Reading a helical minibinder against peptide-methionine (R)-S-oxide reductase

Only one acidic side chain sat in the patch of target surface discussed here: a glutamate, among cysteines, glycines and a few greasy residues. The target was peptide-methionine (R)-S-oxide reductase from Pseudomonadota, and the binder was a small helical protein. Nothing here was tested at the bench: the structures and the effects on binding were all computed.

Target sequence: MLRQLNLNDEHRNGTFSCAGCEQRLFSSTTKFDSGTGWPSFWQPLDHAVDTLEDRSFGMRRTAVNCSNCGGHLGHVFDDGPRPTGLRYCMNGVAMRFTPQA
Starting binder, the first parent sequence: DKKEEKKLKKELIKLFDKYEKFLEKNGLYEYADFFEEITETYYDMFEKSLARNLKLGRKVIRNFQKFFEENVLKPLQ

A model of the two together, with the target as the first chain:
């Protein structure tokens, strides 16, 4: 079903990778239910993403891009859970999930 | 090589057109918004990847094709 491809309801142990270049981005261990309908993570894998300030629509948002290919992945916010306080709100279609064997 | 870059861009656009026509001909209109989101996402990744090198650009095209065929076409068979 197409909605399974947005990865919001993906709860298995595994790794979320860039859909374009396959670089690993997030571990399932940092995934949490934000209630937004978007797959959400409180921490990326080390050096996996770059951030860029985005001032669209009179708001400050921080865009998150793949550090390898530069592709846009989503946005990060300061309203996330401990330990980081961050919510990486990702476009599910920009990632692919690989279950842990 | 700008000739190879233009060839790769044309290849990806042809894949987008091919899959869009497949969805339309099979009456799969509920896929339209999802397909638009996927193609926008992959094209952004492709352009940024291509700016880094040709190999990365080709990888993005292959991954788009694999994704669509395995997750959209195959389940519909």

That glutamate was target Glu22, and binder Lys59 formed a salt bridge with it. Nearby, binder Asn63 hydrogen-bonded to the backbone of target Gly20. At the other end of the site, binder Tyr31 and Phe34 lay against target Leu2, with Phe34 also reaching Leu5 and Val93. Between them, binder helix 2 ran past the target's glycine-rich loop, where Asp44 hydrogen-bonded to the backbone of His72 and Arg52 to that of Asn68. Each mutant below was compared with the parent sequence of its moment.

The first mutant was p.Glu37Val + p.Thr41Tyr + p.Phe67Tyr. In the parent sequence, Glu37 touched target Val93, Thr41 touched Val93 and Ala94, and Phe67 touched Leu5 and Arg96. Predicted affinity fell sharply, and the parent sequence stayed. The model could not settle on a placement for the mutant, so there were no new contacts to read. Tyrosine's bulk beside small Val93 and Ala94 may have been a problem, but the three mutations were never separated.

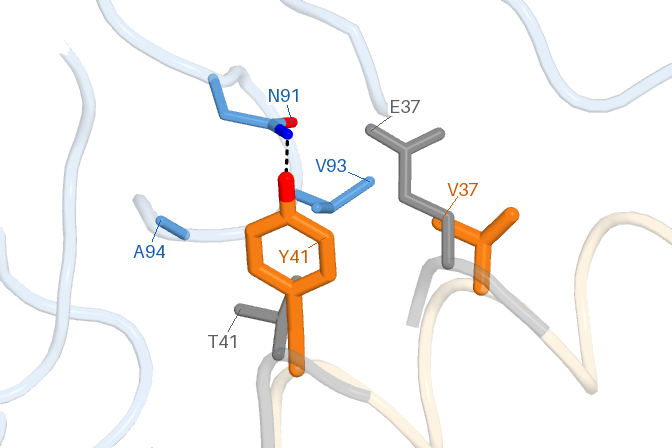
Close-up of p.Thr41Tyr and p.Glu37Val, with the old side chains in gray, the new ones in orange, and target Asn91, Val93 and Ala94 in blue. Dashes in these pictures mark polar contacts in a single prediction; the text goes by what most predictions agree on, which may be fewer bonds.

Next came p.Phe34Lys + p.Ser49Thr + p.Arg52Gly. Phe34 covered target Leu2, Leu5 and Val93; Ser49 only grazed Cys69; Arg52 held the Asn68 backbone and lay against Asn68 and Cys69. This mutant was far inferior by the score and was dropped. Lys34 kept only Leu5, Thr49 now rested on Cys69, and Gly52 touched nothing steadily. A charged lysine probably suited that greasy pocket poorly, though the loss of Arg52's side chain came with it.

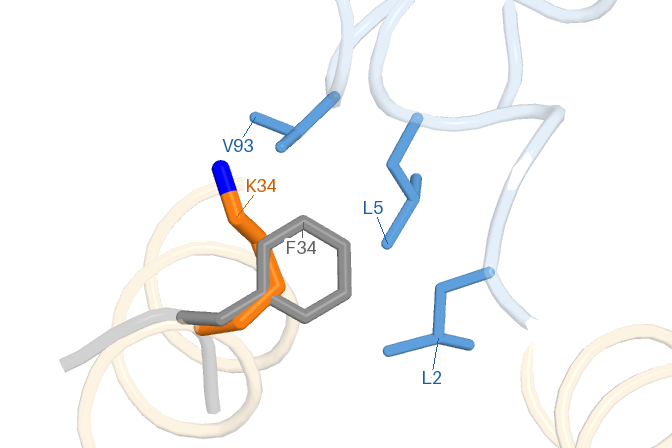
Close-up of p.Phe34Lys beside target Leu2, Leu5 and Val93.

The mutant p.Glu37Asp + p.Lys59Ile + p.Val60Tyr changed the contact with target Val93, the salt bridge to Glu22 with its neighboring bond to the Cys21 backbone, and the contact between Val60 and Gly20. Its predicted affinity was much lower, so the parent sequence was kept. Again no reliable arrangement emerged. Isoleucine carries no charge to pair with Glu22, which may have contributed, but the mutant could not show how much.

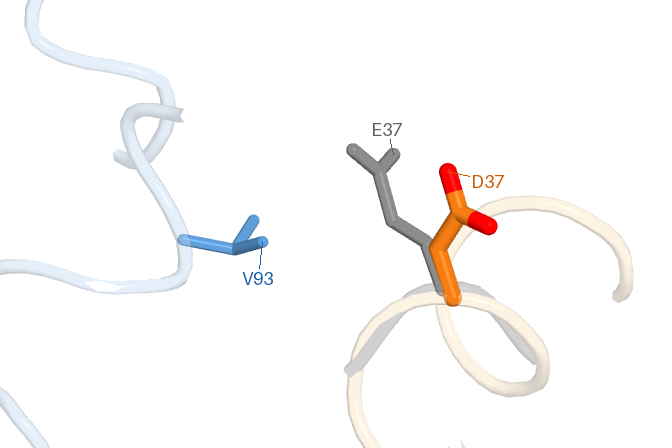
Close-up of p.Glu37Asp beside target Val93, with the mutant laid onto the earlier design's pose.

In p.Lys48Tyr + p.Arg52Tyr, two positive residues facing the loop became aromatic. Lys48 had rested on target Gly70, and Arg52 had held Asn68 and touched Cys69. By the score the mutant was inferior by a wide margin, and neither mutation was retained. The model gave no trustworthy pose. Two bulky rings may have been hard to fit against this stretch of loop.

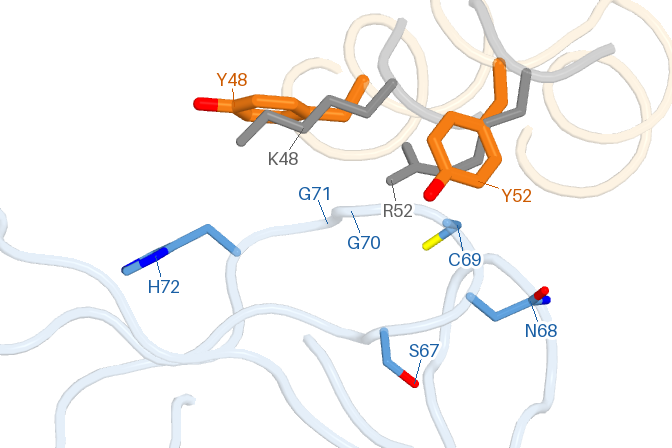
Close-up of p.Lys48Tyr and p.Arg52Tyr beside target Ser67, Asn68, Cys69, Gly70, Gly71 and His72.

A gentler set followed: p.Phe34Tyr + p.Glu37Asp + p.Asp44Asn. The old residues covered Leu2, Leu5 and Val93 (Phe34), touched Val93 (Glu37), and hydrogen-bonded to the His72 backbone (Asp44). Predicted affinity was essentially unchanged, and the parent sequence stayed. Tyr34 kept Leu2 alone, Asp37 hardly reached Val93, and Asn44 preserved the bond to His72. Keeping an aromatic ring at 34 and a polar group at 44 may explain why so little was lost.

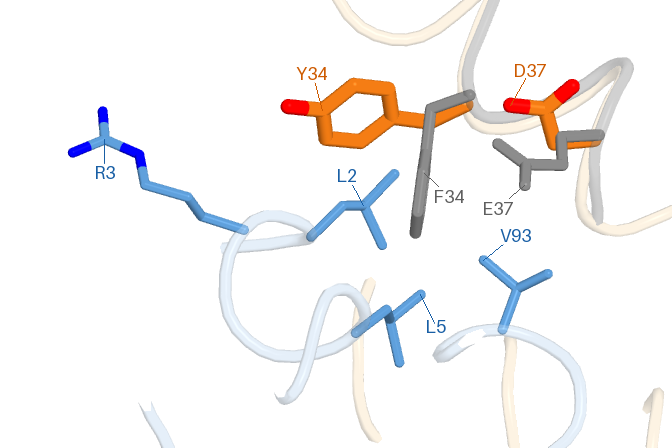
Close-up of p.Phe34Tyr and p.Glu37Asp beside target Leu2, Arg3, Leu5 and Val93.

The mutant p.Glu37Gly + p.Ser49Glu removed the side chain near target Val93 and placed an acid where Ser49 had grazed Cys69. Predicted affinity dropped steeply, and both mutations were discarded. With no dependable pose, the contacts could not explain the result. The new charge at 49 was one possible cause, the missing side chain at 37 another.

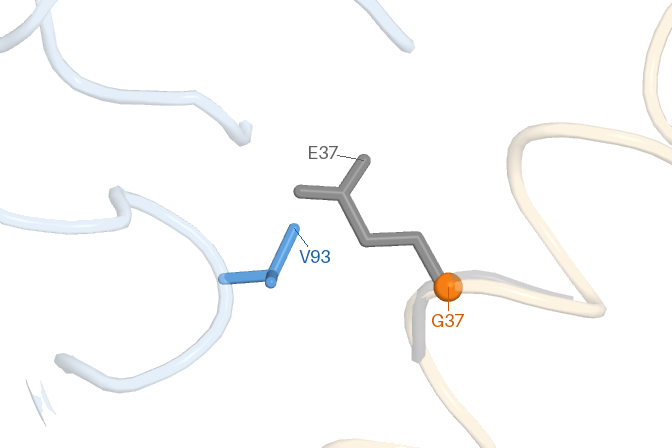
Close-up of p.Glu37Gly beside target Val93, with the mutant laid onto the earlier design's pose.

Then came p.Lys6Arg + p.Thr41Val. Lys6 had no steady contact with the target, while Thr41 sat against Val93 and Ala94. This mutant was superior by the score, and both mutations passed into a new parent sequence. Val41 touched the same two residues, Arg6 still touched nothing, and binder Ile38 lost Val93. A nonpolar valine plausibly suited its nonpolar neighbors, but the pair was not split.

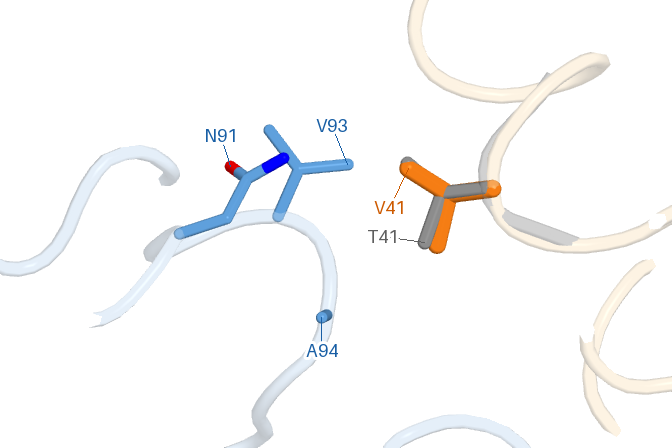
Close-up of p.Thr41Val beside target Asn91, Val93 and Ala94.

On that background, p.Glu36Lys + p.Met45His was tried. Glu36 made no steady contact; Met45 lay against target Cys18, Ala19 and Ala94. The score barely moved, and the parent sequence was kept. His45 had traded those contacts for Gly71 and a hydrogen bond to the His72 backbone, while Ile38 regained Val93 and Arg52 lost its packing on Asn68. One polar bond may have made up for the lost greasy contact.

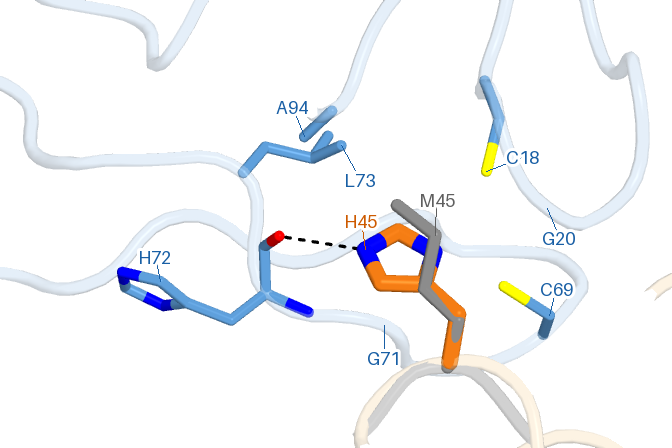
Close-up of p.Met45His beside target Cys18, Gly20, Cys69, Gly71, His72, Leu73 and Ala94.

The mutant p.Glu37Ser + p.Lys48Glu started from a parent sequence in which Glu37 touched target Val93 and hydrogen-bonded to Asn91, and Lys48 rested on Gly70. It was inferior by the score, so neither change was adopted. Ser37 hardly touched Val93, although Glu48 reached both Gly70 and Gly71. Binder Arg52 exchanged a bond to the Ser67 backbone for one to that of Cys69. Reversing the charge at 48 may have hurt, but the contacts did not settle it.

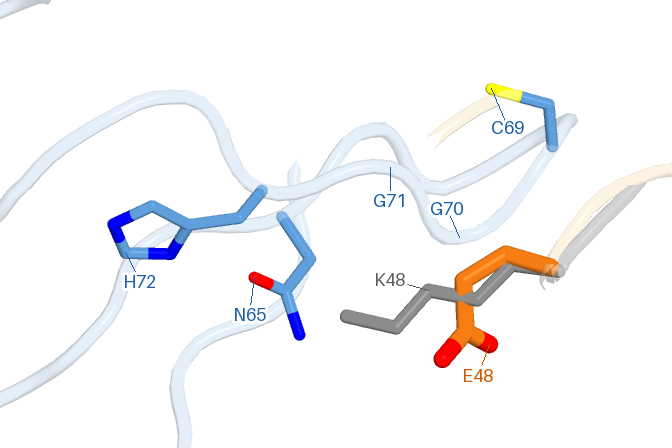
Close-up of p.Lys48Glu beside target Asn65, Cys69, Gly70, Gly71 and His72.

Three mutations came together in p.Tyr31Asp + p.Met45His + p.Ser49Ala. Tyr31 had covered target Leu2, Met45 had covered Cys18, Ala19 and Ala94, and Ser49 had shared a backbone-to-backbone hydrogen bond with Cys69. Predicted affinity rose, and all three entered the parent sequence. Asp31 now hydrogen-bonded to the backbone of Met1 and Leu2, His45 again bonded to that of His72, and Ala49 kept the Cys69 bond. Phe34 gained Arg3 and Val93 but lost Leu5; Phe35 gained Leu2, and Lys59 lost its packing on Cys21. The added polar bonds were a plausible reason, with no single mutation earning the credit.

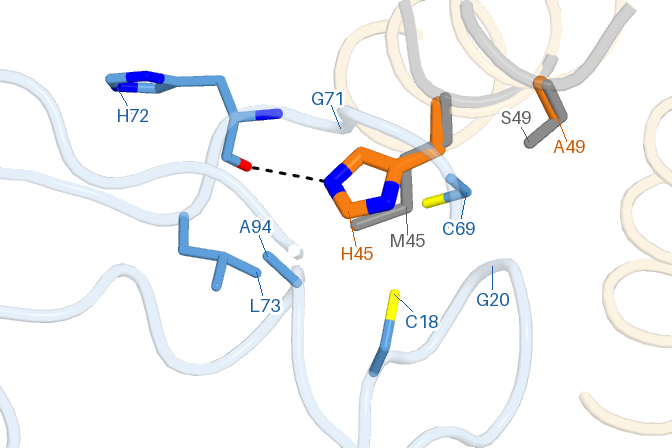
Close-up of p.Met45His and p.Ser49Ala beside target Cys18, Gly20, Cys69, Gly71, His72, Leu73 and Ala94.

The new residue at 31 was revisited in p.Leu23Phe + p.Asp31Glu. Leu23 had only brushed target Leu2, while Asp31 held the Met1 and Leu2 backbone. Predicted affinity was lower, and the parent sequence stood. Phe23 now rested on Leu2, but Glu31 kept only packing, without its hydrogen bonds, and binder Leu76 lost Met1. Glutamate's extra length may have been a poor match here.

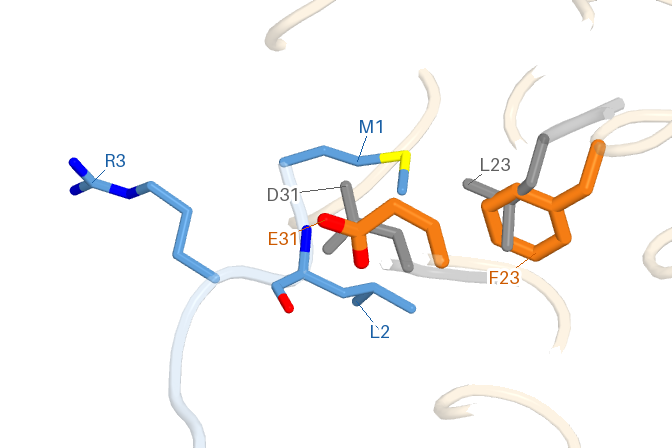
Close-up of p.Asp31Glu and p.Leu23Phe beside target Met1, Leu2 and Arg3.

In p.Asp44Gly + p.Leu76Lys, the first residue had bonded to the backbone of target His72, and the second had covered Met1. The mutant was far inferior by the score and was not carried on. Neither new residue made a steady contact. Asp31 lost its bond to Met1, Asn71 lost Leu5, and Val72 lost Leu2. Glycine had no side chain with which to replace the His72 bond, a likely part of the loss.

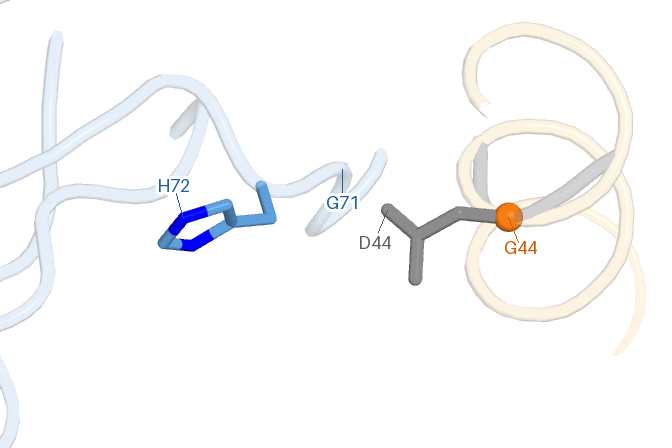
Close-up of p.Asp44Gly beside target Gly71 and His72.

With p.Arg52Met + p.Glu70Asp, the old arginine had bonded to the backbone of target Ser67 and Asn68 and packed on Asn68 and Cys69; Glu70 had no steady contact. Predicted affinity hardly changed, so the parent sequence remained. Met52 lost the hydrogen bonds but kept both packing contacts, and His45 gained Gly20. Methionine's long nonpolar chain may have compensated for the missing polar links.

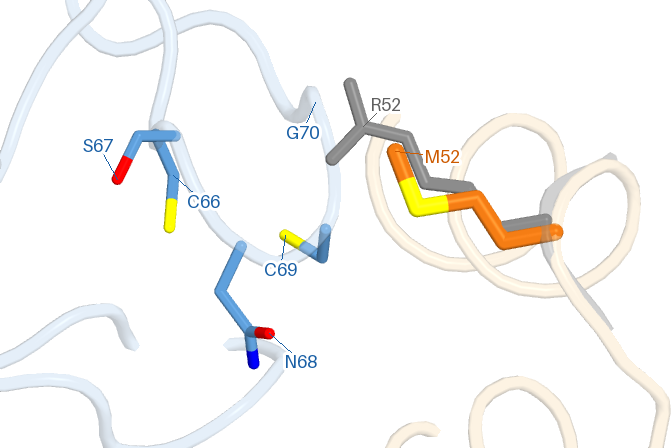
Close-up of p.Arg52Met beside target Cys66, Ser67, Asn68, Cys69 and Gly70.

The mutant p.His45Val + p.Lys48Met altered two loop-facing residues: His45, which touched target Gly71 and bonded to the His72 backbone, and Lys48, which rested on Gly70. Predicted affinity fell heavily, and the parent sequence was retained. Val45 kept Gly71 without the bond, Met48 touched Gly70 and Gly71, and Lys59 regained Cys21. Asp44 also lost its bond to His72. Valine could not replace histidine's polar link, which may have mattered.

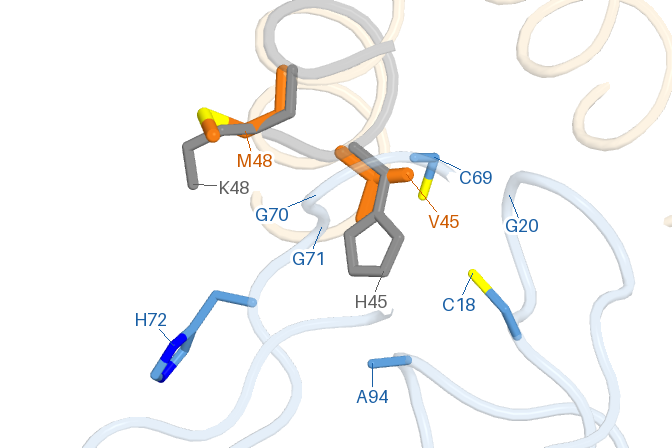
Close-up of p.His45Val and p.Lys48Met beside target Cys18, Gly20, Cys69, Gly70, Gly71, His72 and Ala94.

Both ends of the site changed in p.Asp31Ala + p.Asn63Gln. Asp31 held the backbone of target Met1 and Leu2; Asn63 held that of Gly20 and touched Glu22. The mutant was inferior by the score and went no further. Ala31 touched only Leu2, and Gln63 packed on Gly20 and Glu22 without a hydrogen bond. Lys59 gained Cys21, while Phe35 lost Leu2. Fewer polar bonds at both ends fitted the decline.

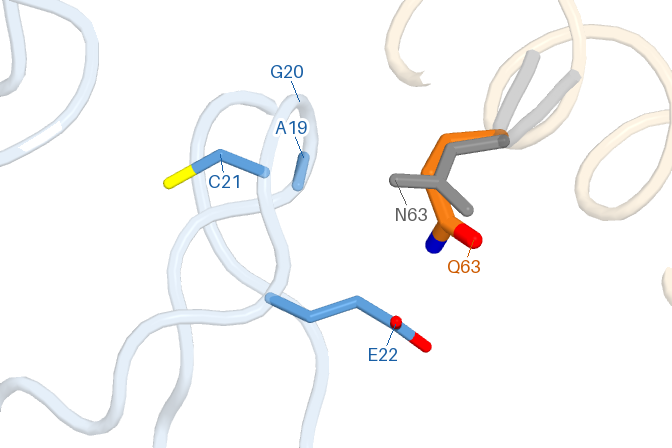
Close-up of p.Asn63Gln beside target Ala19, Gly20, Cys21 and Glu22.

The mutant p.Asp31His + p.Ala49Leu changed Asp31, with its bonds to the Met1 and Leu2 backbone, and Ala49, whose own backbone bonded to that of Cys69. Predicted affinity was far lower, and the parent sequence was left unchanged. His31 packed on Met1 and Leu2 without the bonds. Leu49 touched Gly20, Cys21 and Cys69 but lost the backbone bond. His45 gained Gly20, Lys48 bonded to the Gly70 backbone, and Arg52 bonded to Asn68 but lost Ser67; Ile38 lost Leu2 and Leu56 lost Cys69. Leucine's bulk may have disturbed a close fit.

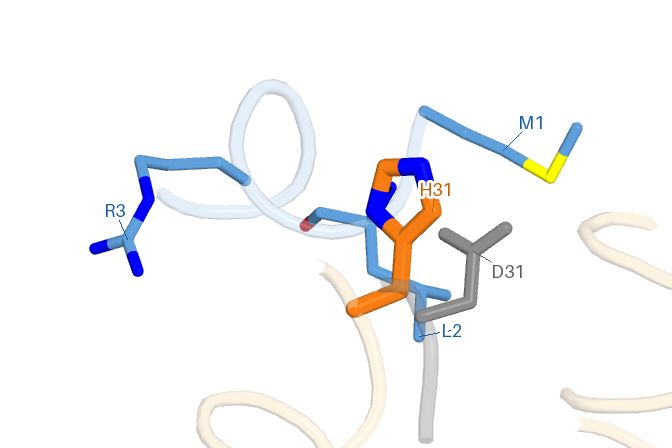
Close-up of p.Asp31His beside target Met1, Leu2 and Arg3.

The best design overall was therefore the parent sequence carrying p.Lys6Arg, p.Tyr31Asp, p.Thr41Val, p.Met45His and p.Ser49Ala. It was superior to the starting binder by the score, and its interface was predicted with confidence.

Final binder: DKKEERKLKKELIKLFDKYEKFLEKNGLYEDADFFEEITEVYYDHFEKALARNLKLGRKVIRNFQKFFEENVLKPLQ

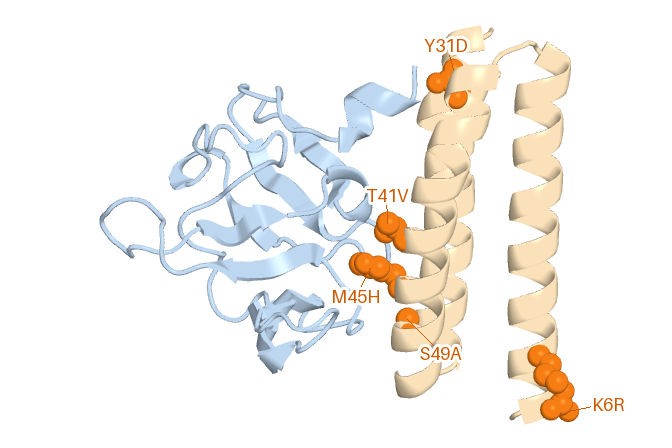
The whole final complex, with the target in pale blue, the binder in pale orange, and the side chains that differ from the start as orange spheres.

What, then, did this target want, as far as the predictions went? Near Met1 and Leu2, they favored a short acid at binder 31: glutamate, alanine and histidine all appeared in poorer mutants, each with a second mutation. Position 34 favored an aromatic ring and position 41 a small nonpolar residue; lysine at 34 and tyrosine at 41 both came in mutants that did much worse.

Along the glycine-rich loop, the predictions favored aspartate or asparagine at 44, to hold the His72 backbone, and histidine at 45. They also favored lysine at 48, since every replacement there belonged to a poorer mutant, and a small residue at 49, close to Cys69. Position 52 accepted arginine or methionine, long side chains that covered Asn68 and Cys69. Around Glu22, the safer choices were lysine at 59, for its opposite charge, and asparagine at 63, for its bond to Gly20.

The things to avoid were charge in the greasy pocket, bulk beside the small residues and the loop, and the loss of several backbone-holding side chains at once. Most of these lessons came from combined mutations, so they are best taken as leanings rather than rules. Extra contacts alone were no guarantee of a higher predicted affinity.